Student: The target is a bacterial SpoIIAA-like protein: MIRKLPESTENVLGFEVDGKVTLEQELELIAMVEAALDTHGKVSVLVILDEKASWGIEAGYKDLKWAMKHVKSFHRIAVVSDRKIWEWFVAIDSPFAKMLGIGEKHFDMANLNKAWEWVRE

The starting minibinder is: MSKKEILDKAIGLLKAAVKNNDPDLLLEAIELVLDLADETDDEEEEIEILEEFAEAMFEASRYLRSQ

Here is the predicted structure of the unmutated complex.
């Protein structure tokens, strides 16, 4: 399940992911972000990954290909999770994001407020 | 080109992108491996392709962090 967070603004979009993301849910996420891009040209994203958050293979592949098409449209991405796997993915991925002009950073759940401050800058 | 040759090309582009701090080469490498995976019907072979590229990304990420 993916839920848009009420703290979202027009160009800083927050989402909470709980459980396995289906292709349908991934397409809904894509549509929400593309709507914001139509108005602003650039967006920042904060995503909360709950303990059971995961992507199905097809949904994850779609997300990655979509993100690559819009790489110039992202300013900052905050990944909020207490699972080490997501911290590890961000540690590997963030130097590549930086090469592409994207700030990407991991935060523990205890630091959610700091994540919101950072992603809004 | 065979799938292995295409994968090796993508890894070469990734390494060149990192060595030269070249985002266009990075994008080319990623697009090439994703297109190769998309063209691969056999799930086990697709996973092997993505795993080999992910290993190369892991190594390249370590190099970038050491700079």
């Amino acid at each position: 399940m993916i839920r848009k967070l009420p703290e979202s603004t027009e160009n800083v979009l927050g989402f909470e992911v709980d459980g396995k993301v289906t292709l349908e849910q991934e397409l809904e996420l894509i549509a929400m972000v593309e709507a914001a891009l139509d108005t602003h040209g650039k967006v920042s994203v904060l995503v909360i990954l709950d303990e059971k958050a995961s992507w199905g293979i097809e949904a994850g592949y779609k997300d990655l290909k979509w993100a690559m098409k819009h790489v110039k449209s992202f300013h900052r991405i905050a990944v909020v999770s207490d699972r080490k796997i997501w911290e590890w993915f961000v540690a590997i991925d963030s130097p590549f994001a930086k090469m592409l002009g994207i700030g990407e950073k991991h935060f523990d759940m205890a630091n959610l407020n700091k994540a919101w401050e950072w992603v809004r800058e | 080109m065979s799938k292995k040759e295409i994968l090796d090309k993508a890894i070469g582009l990734l390494k060149a992108a990192v060595k030269n701090n070249d985002p266009d080469l990075l994008l080319e490498a990623i697009e090439l491996v994703l297109d190769l995976a998309d063209e691969t019907d056999d799930e086990e072979e697709e996973i092997e392709i993505l795993e080999e590229f992910a290993e190369a990304m892991f190594e390249a990420s370590r190099y970038l962090r050491s700079q």

All structures and binding outcomes here are computed predictions, not measurements.

Is there any binding penalty from L27Y+D38Y in the binder?

Tutor: None is predicted, and no bonus either. Binder L27 rests against target V71 and L100, while Y27 keeps V71 and trades L100 for M68. Y38 loses the aspartate's contact with target Y61, and binder E31 gains a salt bridge to target K65. These changes may cancel out. The starting design stays.

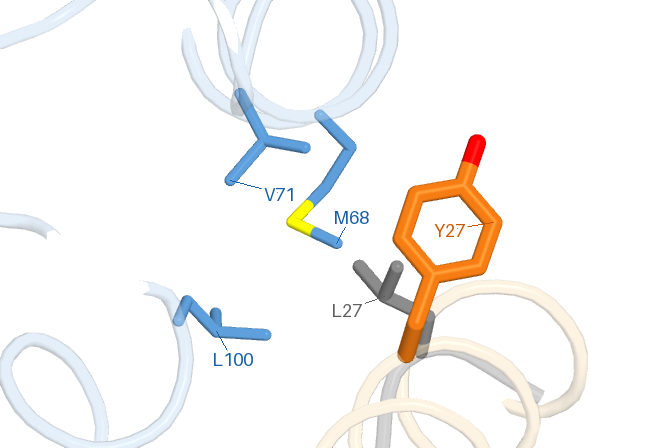
L27Y, with the old side chain gray, the new one orange, and target M68, V71 and L100 blue. Only one of the repeated predictions is pictured each time, with dashes for its possible hydrogen bonds; the discussion ignores those that don't recur across predictions.

Student: Suppose P23G were present. Would this become a poorer binder?

Tutor: No, it is predicted to be about as good. Proline and glycine both only graze target M99 and L100, so the ring seems to contribute little. The mutation is set aside.

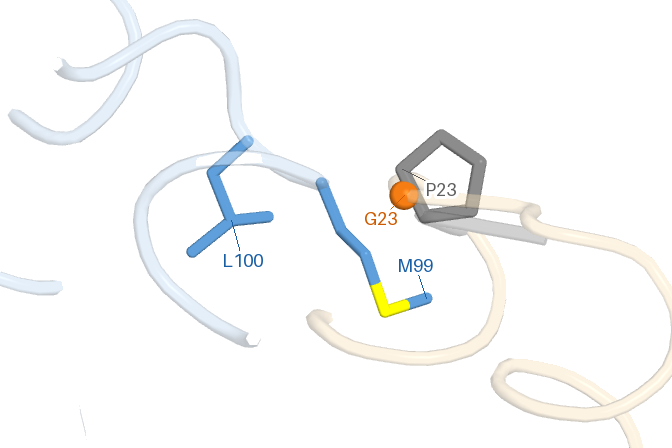
P23G beside target M99 and L100.

Student: How does A37I+D38A+A60V change affinity?

Tutor: It is expected to lower it. Originally, binder A37 brushes target Y61, D38 leans on that ring, and A60 meets target F96. The mutant has no reliable modelled placement. Branched side chains might crowd the alanine sites, but no single mutation can be blamed.

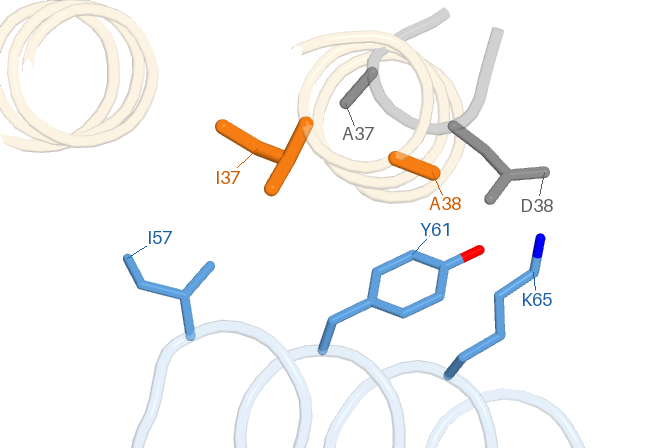
D38A and A37I with target I57, Y61 and K65.

Student: If L26F+F58Y+S61R were made, would you call the result stronger or weaker?

Tutor: Weaker, by prediction. Binder L26 normally sits against target F96, M99 and L100, and binder F58 against W88 and I92. Binder S61 hydrogen-bonds to the backbone of target I92. A long, charged arginine could suit this greasy patch poorly, but the mutant's position is too uncertain to tell.

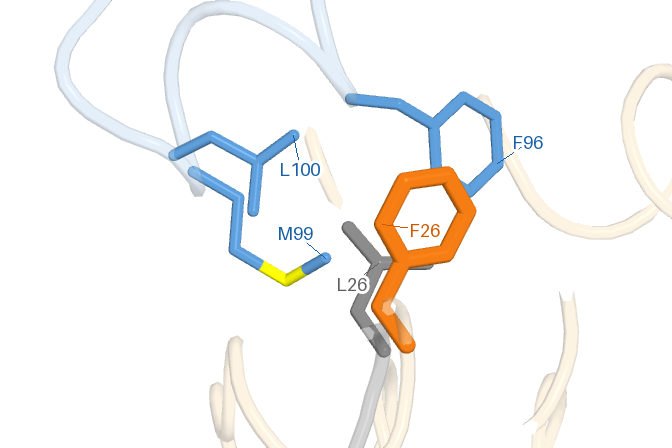
L26F with target F96, M99 and L100.

Student: Any penalty from D22N+L34Q+F58L?

Tutor: Yes, a predicted penalty. Binder D22, in a loop, hardly reaches target M99, but L34 on helix 2 lies against target Y61, L64 and K65. Making it polar, or removing the binder ring beside target W88 and I92, could weaken the packing. Without a dependable structure for the mutant, that remains a guess.

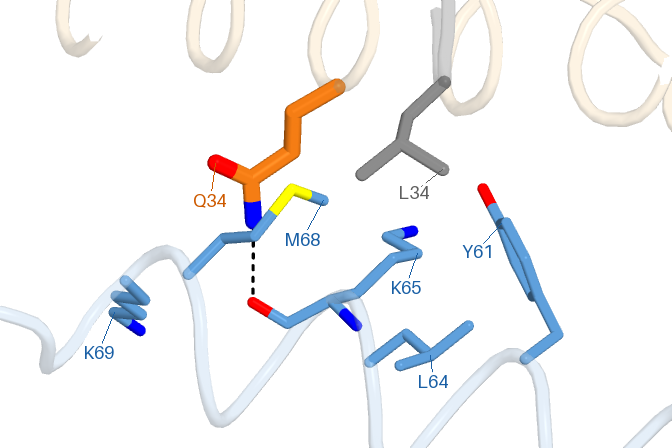
L34Q with target Y61, L64, K65, M68 and K69.

Student: Would A37T make the starting design a poorer binder?

Tutor: No, a better one in the predictions. Where alanine only brushes target Y61, threonine lies against target K65 and hydrogen-bonds to it, as its hydroxyl allows. The binder also settles differently: its V18, V33 and L50 gain contacts with target F96, M68 and K65 respectively, while its L64 leaves F96. The benefit may therefore extend beyond the hydrogen bond. This becomes the best design so far.

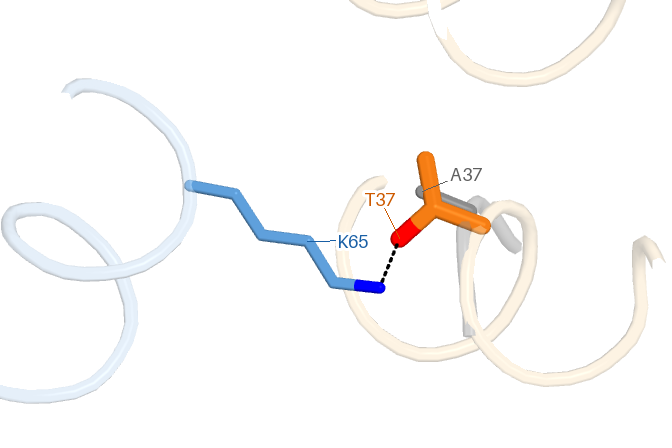
A37T with target K65, the old binder laid onto the new pose.

Student: What does adding P23A do to affinity?

Tutor: Predicted affinity is about unchanged. Alanine skims target M99 and L100 just as proline does, again suggesting a peripheral position. It is not kept.

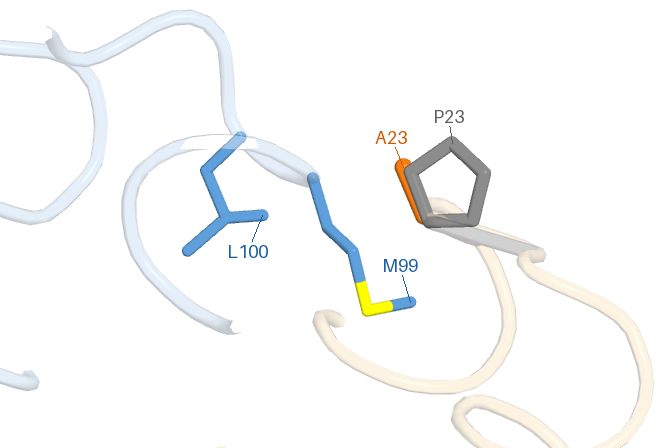
P23A beside target M99 and L100.

Student: Would P23G+L34V give a stronger or weaker binder?

Tutor: Stronger, as modelled. In the best design so far, binder L34 touches target K65, M68 and K69. The shorter valine keeps M68 and K69, perhaps leaving K65 more room. Binder G23 still only grazes target M99 and L100. Its earlier neutrality points toward L34V, although valine is not tested alone. Both mutations carry forward.

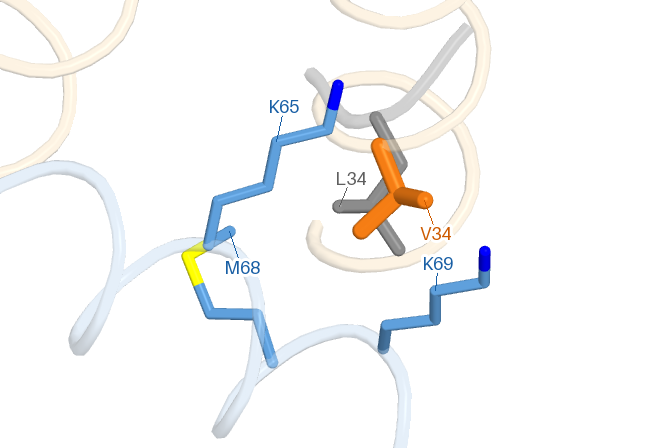
L34V with target K65, M68 and K69.

Student: Does M1P+E51A+R65L carry a binding penalty?

Tutor: No, it brings a predicted bonus. Binder position 1 has no lasting target contact either way. On helix 3, A51 keeps the glutamate's contact with target Y61, possibly sparing the cost of putting a charge against that ring. Binder position 65 stays marginal, and binder S61 loses its hydrogen bond and packing with target I92. The contacts don't readily explain the gain, but all three mutations are kept.

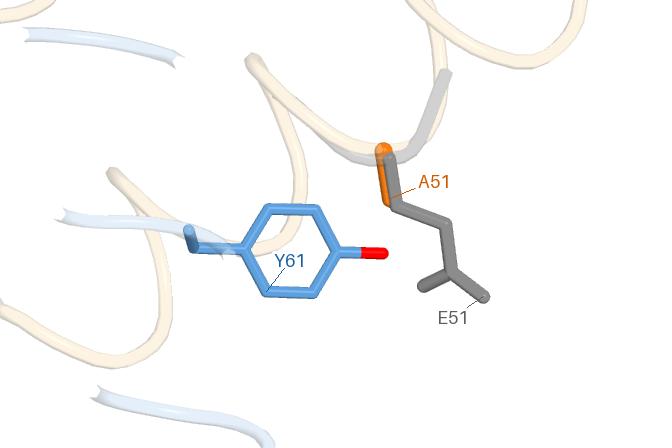
E51A with target Y61.

Student: Suppose G23V+M57V+A60W were added. Would binding be poorer?

Tutor: No, it is expected to be much the same. V23 reaches target L100 more fully than glycine, V57 retains methionine's contact with target F96, and W60 only skims that ring, as alanine does. Binder S61 regains its hydrogen bond, while binder I30 loses target V71. The rearrangement brings no evident advantage, so it is not kept.

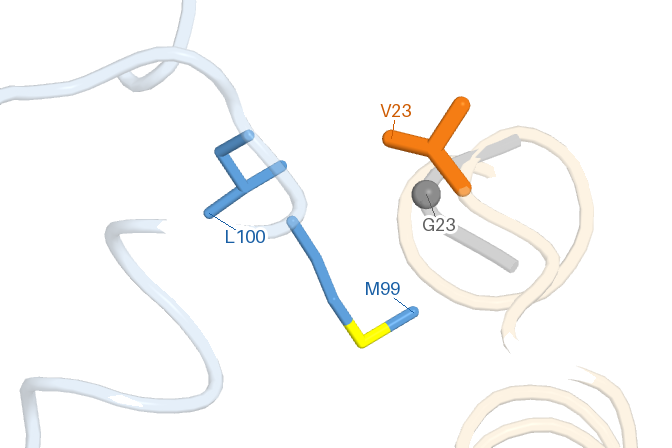
G23V beside target M99 and L100.

Student: How does D8S+L26F+D38E affect affinity?

Tutor: It probably leaves it unchanged, going by the predictions. Binder position 8 makes no steady contact, and F26 covers target F96, M99 and L100 just as leucine does. E38 moves the aspartate's salt bridge from target K65 to K69. These look like equivalent exchanges, and they suggest L26F need not be behind the earlier loss with F58Y+S61R. None carries forward.

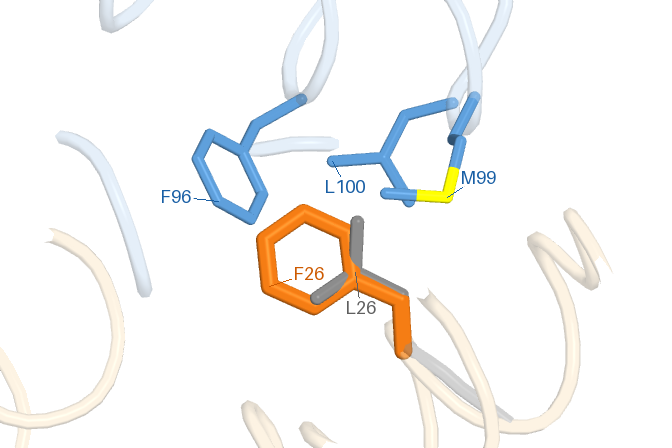
L26F with target F96, M99 and L100.

Student: With L27I+M57W, would you call the binder stronger or weaker?

Tutor: Neither; modelled binding is comparable. I27 keeps target K72 and adds L100. W57 stays against target F96 and hydrogen-bonds to D93, which an indole NH can do. However, binder L14 loses target F96 and binder F58 loses target W88, possibly offsetting the gains. The best design so far stands.

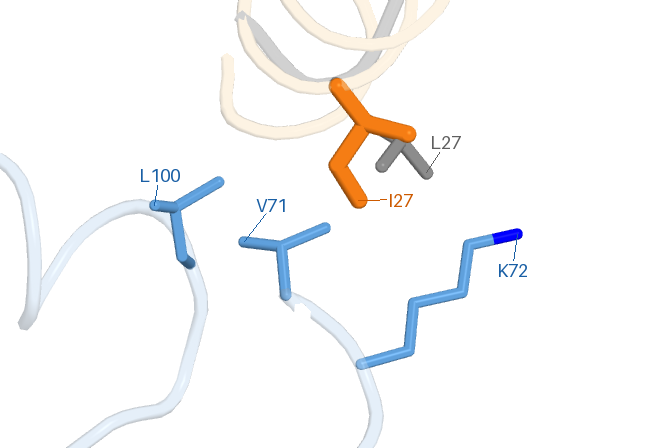
L27I with target V71, K72 and L100.

Student: Any binding penalty from E46R?

Tutor: Yes, a large one is predicted. Binder E46, on helix 3, forms a salt bridge with target K65. Arginine removes that attraction and would bring a positive charge toward the lysine. This is a likely explanation, though the mutant cannot be placed on the target with confidence. Glutamate stays.

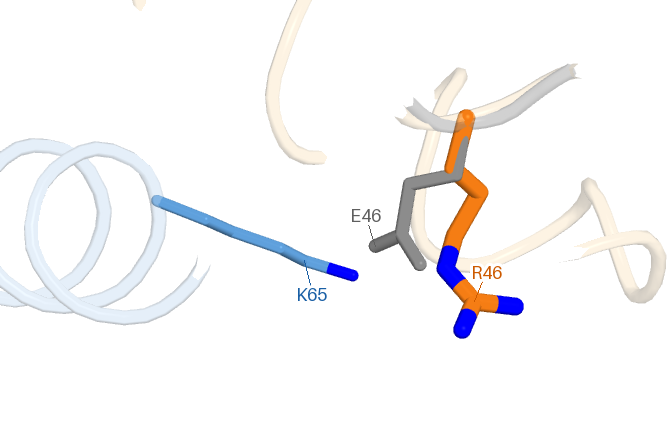
E46R with target K65, the mutant laid onto the earlier design's pose.

Student: Suppose I30Y+L64K were present. Would the binder be poorer?

Tutor: No, it is predicted to be better. On helix 2, Y30 keeps isoleucine's contacts with target M68 and V71 and extends to L100, so the ring may fill this hydrophobic surface more fully. K64 gives up leucine's contacts with target P95 and F96, while binder S61 recovers its hydrogen bond and packing with target I92. The mutations' effects can't be separated, and both are kept.

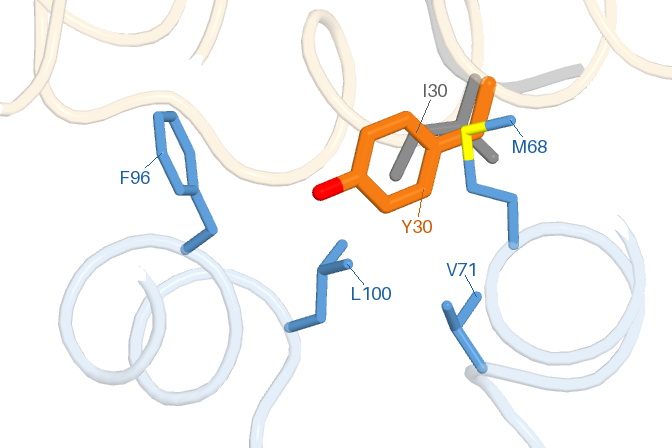
I30Y with target M68, V71, F96 and L100.

Student: How does L14Y+E43A+S61T change affinity?

Tutor: It lowers the predicted affinity. On helix 1, Y14 loses leucine's contact with target F96. T61 loses serine's hydrogen bond and only brushes target I92 and F96. Binder L26 and M57 also leave F96, and binder F58 leaves target W88. E43A removes a like charge near target E58, but the loosened aromatic patch seems to outweigh any relief. The mutant is dropped.

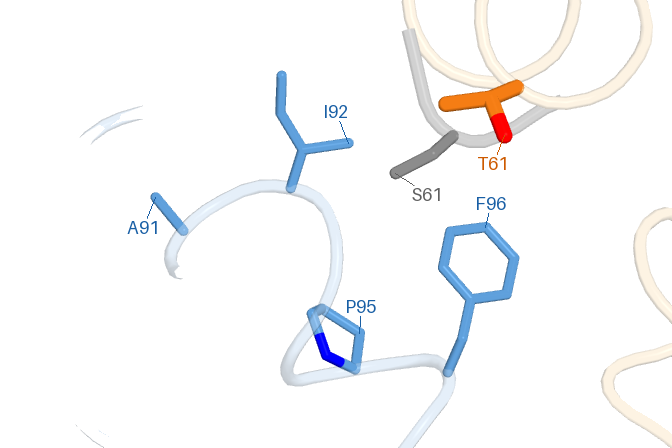
S61T with target A91, I92, P95 and F96.

Student: If A10G+S61G were made, would binding be stronger or weaker?

Tutor: Neither; the prediction is comparable to before. Binder position 10 has no stable target contact with either residue. G61 loses the hydrogen bond and most of the contact with target I92 and F96, and binder M57 leaves F96. Meanwhile, binder K64 and L65 settle against target P95 and A91, which may compensate. That hydrogen bond thus appears dispensable, but the mutations are not adopted.

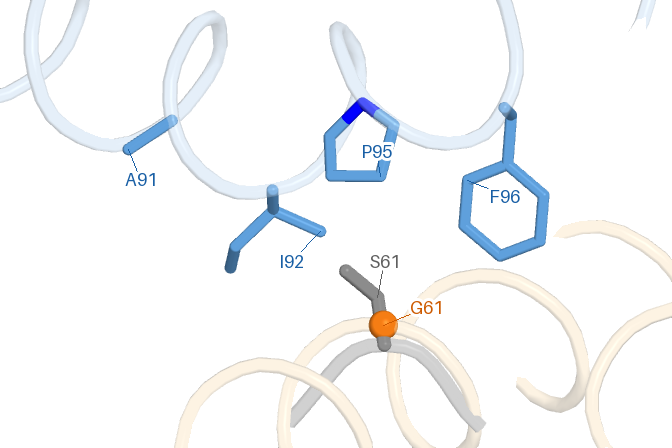
S61G with target A91, I92, P95 and F96.

Student: Which design is best overall?

Tutor: The one carrying M1P+P23G+I30Y+L34V+A37T+E51A+L64K+R65L. It is predicted to bind far better than the start, with a confidently modelled interface.

Its sequence is: PSKKEILDKAIGLLKAAVKNNDGDLLLEAYELVVDLTDETDDEEEEIEILAEFAEAMFEASRYKLSQ

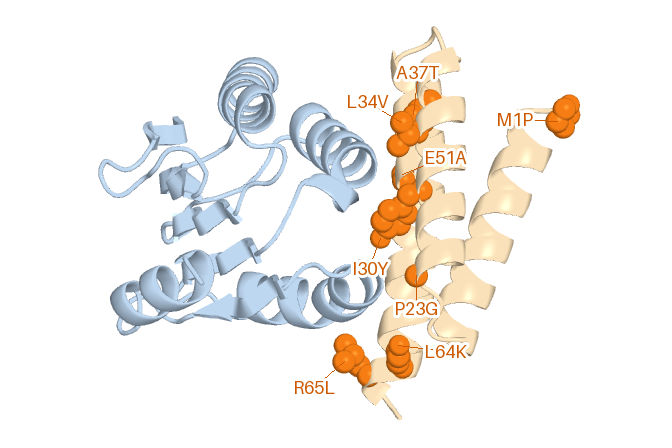
The final complex, with the target pale blue, the binder pale orange, and side chains that differ from the start as orange spheres.

Student: What does this target want from a binder?

Tutor: The predictions favor hydrophobic cover over its exposed helices. Binder L14, V18, L26 and M57 gather around target F96, and binder F58 covers target W88 and I92. Binder Y30, V33, V34 and F53 surround target M68, with a ring at 30 and a compact side chain at 34 each belonging to an improved mutant. Binder I47, L50 and A51 give target Y61 a nonpolar partner.

Around target K65, they favor a small hydrogen-bonding residue at binder position 37 and acidic residues at 38 and 46. Binder position 61 seems suited to something small, such as serine or glycine, while position 23 tolerates several side chains.

Above all, they argue against a positive charge at binder position 46. Glutamine at 34, tyrosine at 14, and threonine or arginine at 61 are also suspect, though each appears only alongside other mutations. Added bulk or an extra hydrogen bond is not enough in itself to improve predicted binding, particularly when packing around target F96 and W88 is lost in exchange.